Review of minibinder variants against Bifidobacterium single-stranded DNA-binding protein

The target was the single-stranded DNA-binding protein of Bifidobacterium.

Target sequence: MPQTMLTVRGNLGANPDYLPEKTMEDGAILPSKLQAVVYENRRVRTADGGWTDDPRGPVKTTVQLFGNAADTVRRIDMRQGDPVIAGGSIAEPAAYASSKDGQPDARNVINAQWLVYDSILYQRRKERAAEAEQRAGSSPSETQPATGEERS

Starting binder sequence: MSKDEKVREIYFELKAELEEMMGDPDKVRDNLAYMFNYLAKRFKKKGIMSEAEFFRKVRKIFAEQ

The predicted pose of the binder on its target:
């Protein structure tokens, strides 16, 4: 049966976790693993026809990379809140582990082929931050000449 | 050393190592599961025990937690 592919776009819920490569006693190598949780906000319609955040909270997708891909993404040093895009095949949850409260684990898990910065959202975030800093630093009585010339 | 004692020794050795690296119990549990899925396949390949027997032993340890 073919693997189901999934692409997710959202923000990291925490700094990614990295498990280093481990050589087992018999010489076999357990590959390194990088794990991240991507949060996708959900909106629901209100009774008056507007939109609000879903009270169930965001959709959470666990993203896993292994080996060289994990090591590479680790070096990027992504942080909590960073806007990202990830894609890959849906992974089955670990079959032997139940949740600690006995409930089935319903989290989406993907074995990702890529986990990258969302350059569009990252740039928009930079632009909004620059606009906020400009508004906070602006004054009607600034000493700037009438031309509005840039400093650099 | 019995098979039960060996699986238990491996379990607590790996758990302690993960707790030192990570601190978050949910992450420790998730990574233990990853390591133990790998070990189940290794033990089966080496003829030490079946996957069913291995996971029975692991579940017993989890139930003690």
């Amino acid at each position: 049966m073919p693997q189901t592919m999934l692409t997710v776009r959202g923000n990291l819920g925490a700094n990614p976790d990295y498990l280093p490569e481990k050589t087992m006693e018999d010489g076999a190598i357990l590959p390194s693993k990088l794990q991240a949780v991507v949060y996708e906000n959900r909106r629901v319609r209100t009774a008056d026809g507007g939109w609000t955040d879903d009270p169930r909270g965001p959709v959470k997708t666990t993203v896993q990379l292994f080996g060289n891909a994990a090591d590479t993404v680790r070096r990027i040093d992504m942080r909590q809140g960073d806007p990202v895009i990830a894609g890959g095949s849906i992974a089955e949850p670990a079959a032997y582990a139940s949740s600690k409260d006995g409930q089935p684990d319903a989290r989406n898990v993907i074995n990702a082929q890529w986990l990258v910065y969302d350059s569009i959202l990252y740039q928009r975030r930079k632009e909004r931050a620059a606009e906020a800093e400009q508004r906070a630093g602006s004054s009607p009585s600034e000493t700037q000449p009438a031309t509005g010339e840039e400093r650099s | 050393m019995s098979k039960d004692e060996k699986v238990r020794e491996i379990y607590f050795e790996l758990k302690a190592e993960l707790e030192e690296m990570m601190g978050d119990p949910d992450k420790v549990r998730d990574n233990l599961a990853y390591m133990f899925n790998y070990l189940a396949k290794r033990f089966k390949k080496k003829g030490i025990m079946s996957e069913a027997e291995f996971f029975r032993k692991v579940r017993k340890i989890f139930a003690e937690q």

All structures and binding effects described here were predicted by computation, and none was measured experimentally.

The first design introduced I10L into helix 1 of the starting binder, which served as the initial baseline. I10 had no lasting contact with the target. The mutation was predicted to be neutral and was not kept. Leucine likewise stayed out of the interface.

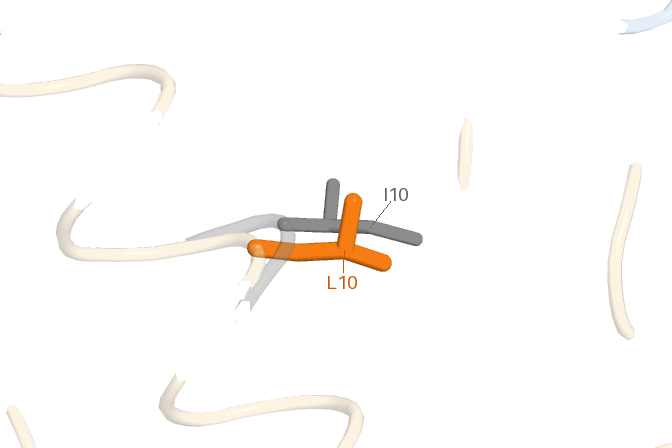
Close-up of I10L, with the old side chain gray and the new one orange; target residues, blue in these close-ups, are too distant to be drawn here. These views use one predicted model apiece and draw its polar contacts as dashes; only those that persist from model to model count as bonds in the text.

F36L changed a helix 2 phenylalanine that also lacked a consistent target contact. The modelled interface improved, and this design became the baseline. L36 rested against target Y96, and binder N37 gained a hydrogen bond to the backbone of target A95. The smaller side chain may have let helix 2 settle more closely against this target helix.

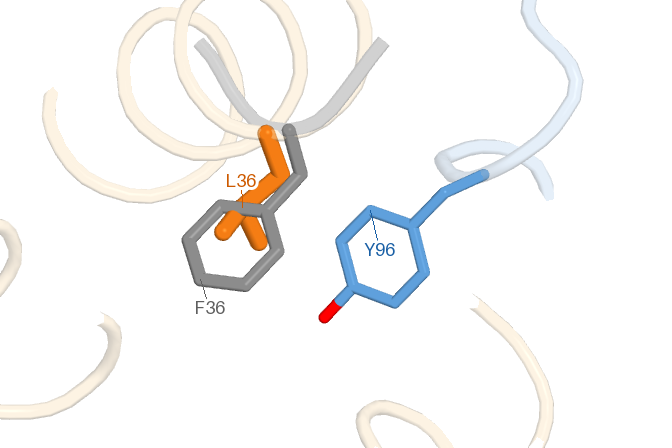
The binder's F36L mutation, shown with target Y96.

N31F replaced a helix 2 asparagine that hydrogen-bonded to target D17 and K33 and lay against target L19. The design was far less likely to bind, by the model, and was set aside. It could not be placed reliably on the target, plausibly because a bulky ring cannot supply the amide's hydrogen bonds.

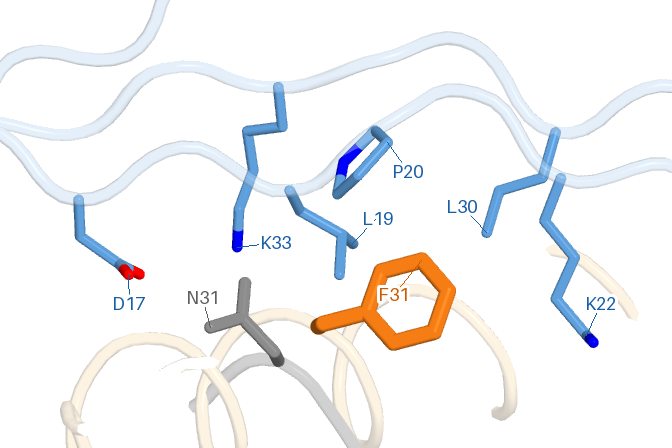
N31F laid onto the earlier design's pose, with target D17, L19, P20, K22, L30 and K33.

D30E lengthened a helix 2 aspartate that only grazed target K33 and Q35. Predicted binding was essentially unchanged, so the baseline stood. Glutamate formed a hydrogen bond to target Q35 and a salt bridge to target R107, while binder M22 lost its contact with target L19. The gains and the loss may have offset each other.

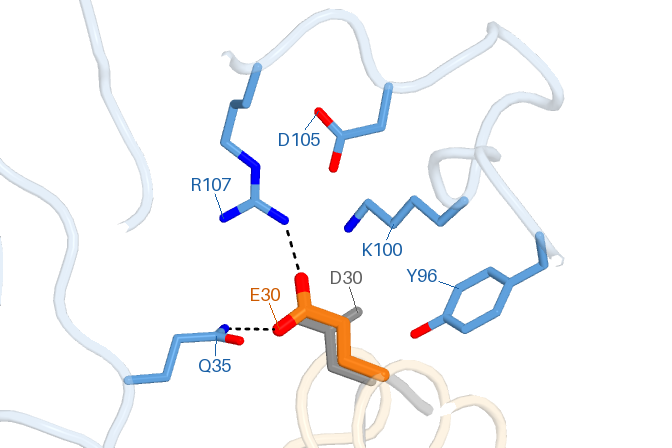
D30E among target Q35, Y96, K100, D105 and R107.

In helix 1, M21F exchanged a methionine that leaned on target P20 for an aromatic residue. This was a poorer predicted binder and was dropped. F21 found no consistent partner, and binder M22 no longer touched target L19. A flexible methionine probably followed this surface better than a rigid ring could.

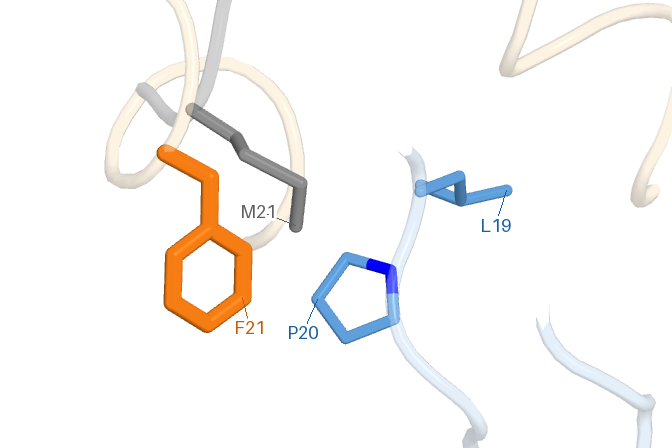
M21F beside target L19 and P20.

K27E reversed the charge of a helix 2 lysine lying against target D17. It was predicted to destabilize the complex severely, and lysine was retained. The model gave no dependable binding arrangement. Repulsion between the new glutamate and target D17 was a likely cause, although the lysine had not been modelled in a salt bridge.

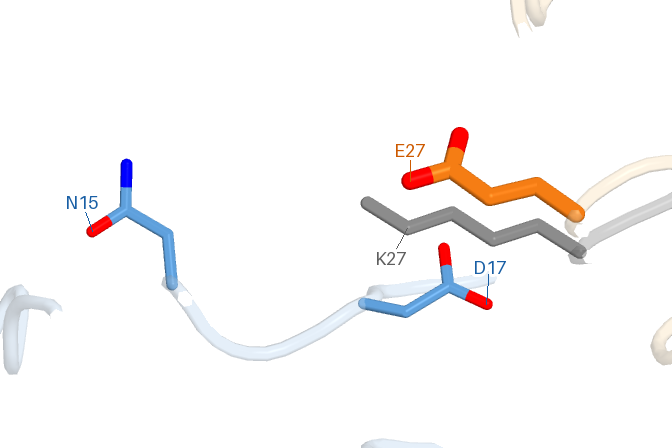
K27E with target N15 and D17.

N37F altered the helix 2 asparagine that, in the baseline, hydrogen-bonded to the backbone of target A95 and Y96. The mutation was predicted to be deleterious and was not adopted. The binder's placement became uncertain, perhaps because phenylalanine added bulk next to the target backbone without offering it a polar partner.

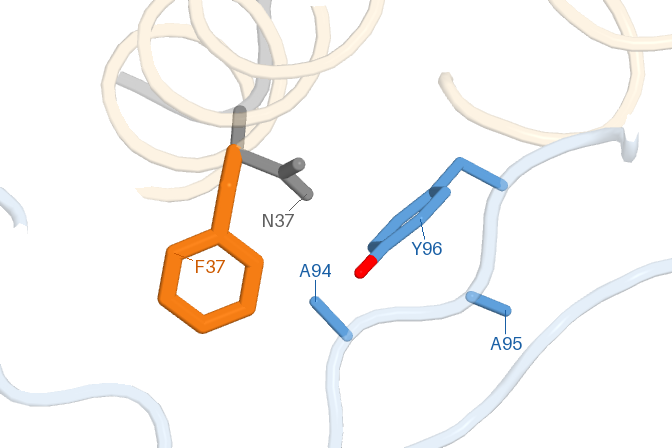
N37F near target A94, A95 and Y96.

N31Y put tyrosine in place of the asparagine that linked target D17 and K33 beside target L19. The result was a much poorer predicted binder, and N31 stayed. No trustworthy complex emerged. Tyrosine can form hydrogen bonds, but its hydroxyl probably sat too far out, on too large a ring, to substitute for the short amide.

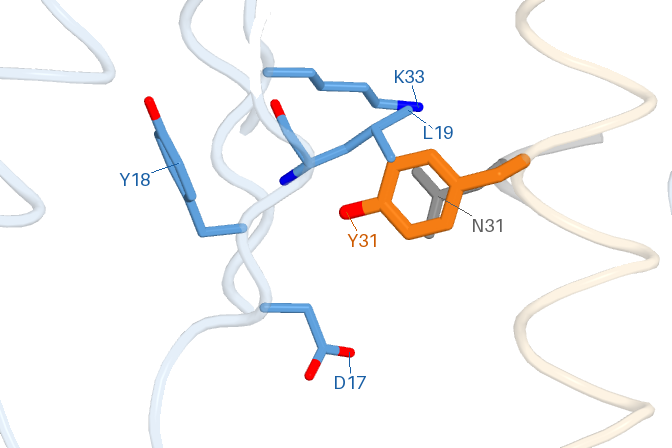
N31Y with target D17, Y18, L19 and K33.

Y34E replaced a helix 2 tyrosine that nestled among target L19, L30, K33 and F66 and hydrogen-bonded to the backbone of target P31. It was predicted to be strongly deleterious and was discarded. The binder had no well-defined position afterwards. Glutamate presumably gave up the ring's broad packing and brought a charge into a largely nonpolar patch.

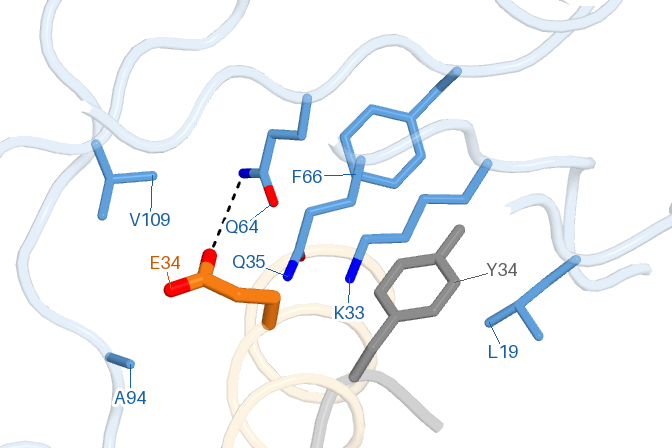
Y34E among target L19, K33, Q35, Q64, F66, A94 and V109.

In helix 3, F55A removed a ring that rested on target A95 and Y96. The predicted effect was neutral, leaving the baseline in place. Alanine only brushed target A95, binder N37 and R59 gained packing against target Y96, and binder Y38 lost its hydrogen bond to the backbone of target I29. Other binder residues apparently compensated for the missing ring.

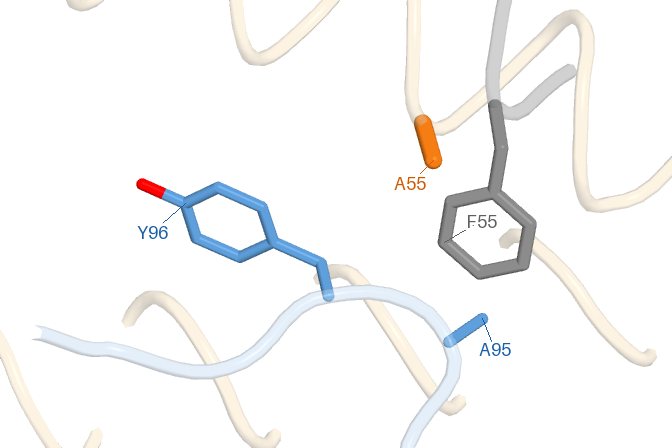
F55A beside target A95 and Y96.

L18E placed a charge in helix 1, where leucine made only glancing contact with target L19. By the model, this design was much less likely to bind, and it was not pursued. No reliable arrangement was found. So marginal a contact did not explain the loss; L18 may instead have helped hold the binder's own helices together.

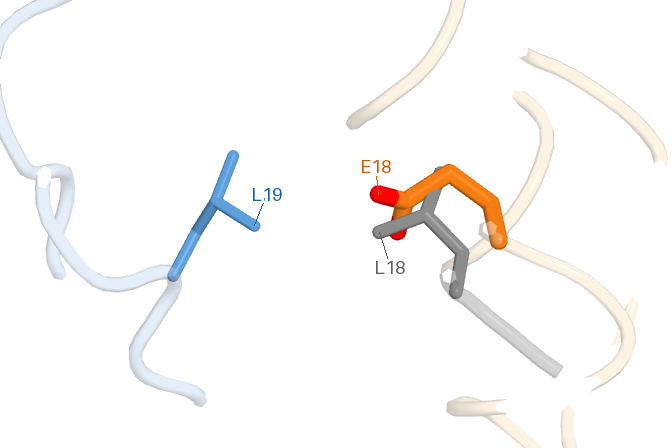
L18E with target L19.

N31K offered lysine in place of the asparagine contacting target D17, L19 and K33. The mutation was predicted to destabilize the complex greatly and was rejected. The binding geometry was again unresolved. Although lysine might pair with target D17, it could also repel target K33. Together with the aromatic substitutions, this suggested that the site needed a compact, neutral group able to both donate and accept hydrogen bonds.

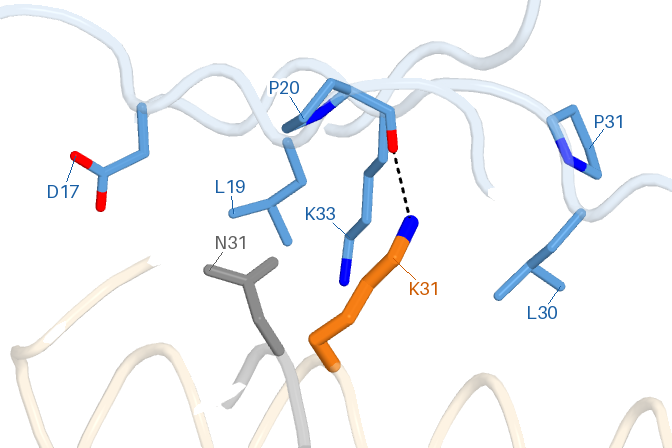
N31K among target D17, L19, P20, L30, P31 and K33.

F55D substituted aspartate for the helix 3 ring lying on target A95 and Y96. It was predicted to be beneficial and joined F36L in the baseline. D55 touched and hydrogen-bonded to target Y96, binder F54 also met that tyrosine, and binder D30 gained a salt bridge to target R107. Binder N37 lost its hydrogen bonds to the backbone of target A95 and Y96. Since alanine had been neutral, the gain may have come from the polar contact or the accompanying rearrangement rather than from simply removing the ring.

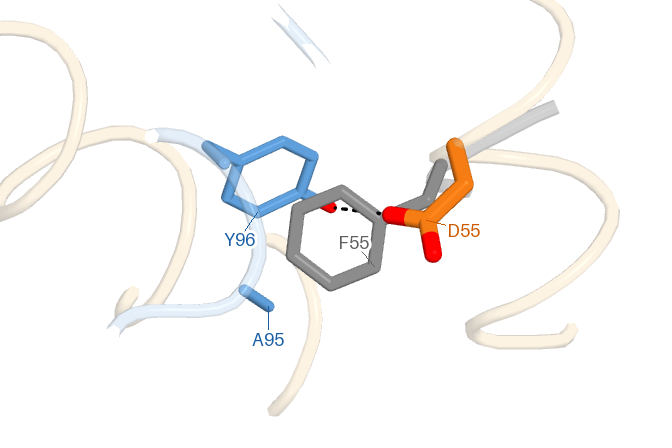
F55D with target A95 and Y96.

Y38F removed the hydroxyl from a helix 2 tyrosine that contacted target M24 and L30 and hydrogen-bonded to the backbone of target I29. The design was a better predicted binder and became the baseline, with F36L and F55D retained. The hydrogen bond disappeared, but F38 lay against target M24, A28, I29 and L30. Fuller packing on this nonpolar stretch seemed to be worth more than the bond.

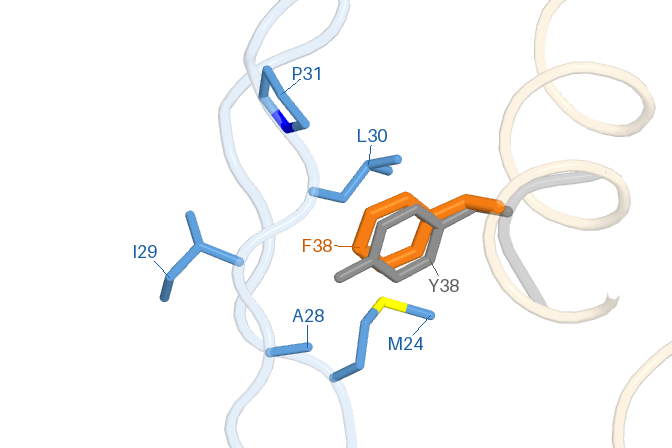
Y38F among target M24, A28, I29, L30 and P31.

D55F restored the original phenylalanine in helix 3, where the aspartate of the updated baseline no longer held a consistent target contact. The modelled interface was about as good as before, and D55 was kept. F55 again rested on target A95 and Y96. The earlier advantage of aspartate therefore appeared to depend on the rest of the design.

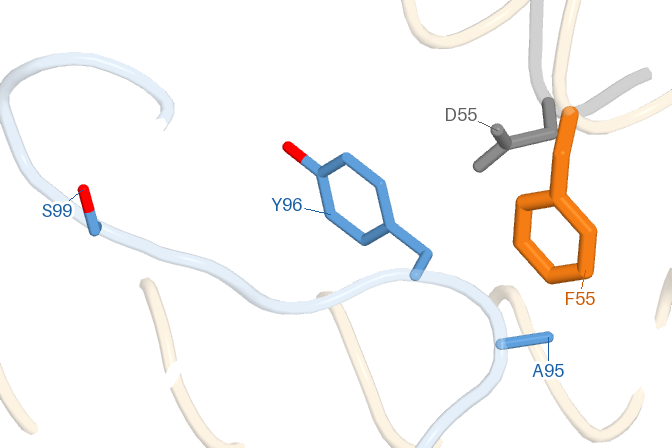
D55F near target A95, Y96 and S99.

F62E put an acidic residue in place of a helix 3 phenylalanine that touched target K100. The model rated it about equally likely to bind, and the baseline remained. E62 formed no persistent contact, even with that lysine. Binder D30 lost its salt bridge to target R107, and binder V58 parted from target Y96, suggesting that these interactions were dispensable here.

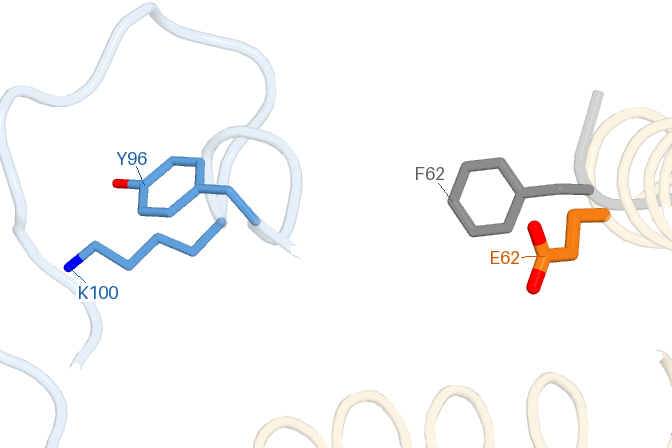
F62E with target Y96 and K100.

I10L was tried again on the updated baseline, where I10 still sat outside the interface. Once more it was predicted to be neutral and was left out. L10 gained no target partner, and the two similar hydrophobic residues seemed interchangeable in this part of helix 1.

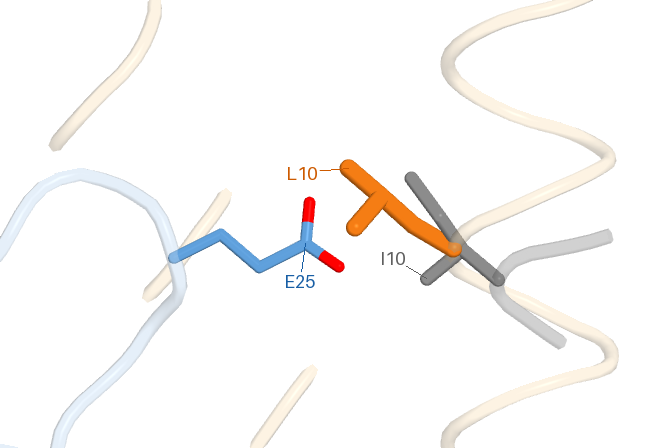
I10L with target E25.

R42M replaced a helix 2 arginine that formed a salt bridge with target D26 and touched target A28. The predicted stability of the complex hardly changed, so arginine stayed. Methionine lay against both target residues without the charge pairing. That packing may have sufficed, particularly with binder K46 available to pair with target D26.

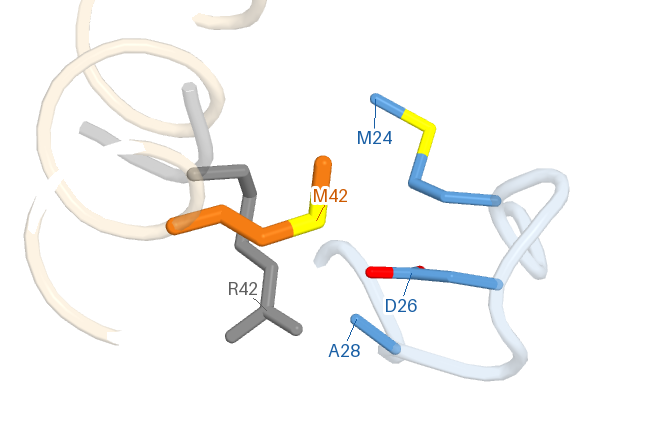
R42M beside target M24, D26 and A28.

K46R exchanged one basic residue for another in helix 2, where lysine formed a salt bridge with target D26. It was neither a better nor a poorer predicted binder and was not carried forward. Arginine preserved the bridge and added packing against the same aspartate, so either positive side chain appeared adequate.

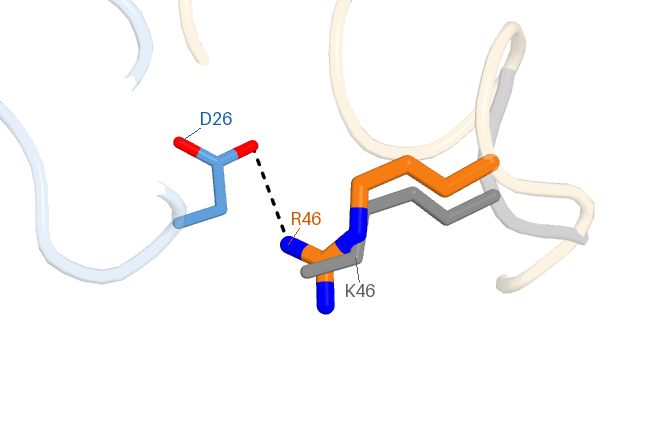
K46R with target D26.

The best design overall combined F36L, F55D and Y38F. It was a far better predicted binder than the starting design, and its interface was modelled with confidence.

Final binder sequence: MSKDEKVREIYFELKAELEEMMGDPDKVRDNLAYMLNFLAKRFKKKGIMSEAEFDRKVRKIFAEQ

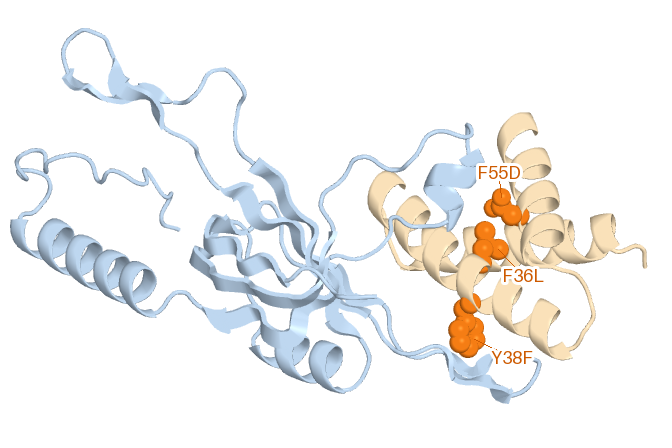
The whole final complex, with the target pale blue, the binder pale orange, and the side chains changed by F36L, Y38F and F55D as orange spheres.

The predictions favored an interface carried mainly by binder helix 2, with nonpolar side chains covering target L19, M24, L30 and F66. They preferred tyrosine to glutamate at position 34, where the ring packed broadly and the residue bonded to the target backbone, and phenylalanine to tyrosine at 38. Binder M35 and L39 completed this surface, though neither was varied. Beside it, the model favored the small neutral amide of N31 between target D17 and K33, and lysine over glutamate at 27.

Around target Y96, the preferred binder residues were leucine at 36 and asparagine at 37, although neither retained a steady target contact in the final model. Position 55 accepted aromatic, small and acidic residues, with aspartate ahead in only one background. Binder positions 10, 30, 42, 46 and 62 tolerated the substitutions tried, and added contacts there did not by themselves improve predicted binding. The changes to avoid, by these predictions, were large or positively charged residues at 31, acidic residues at 18, 27 or 34, and phenylalanine in place of the flexible M21 or the polar N37.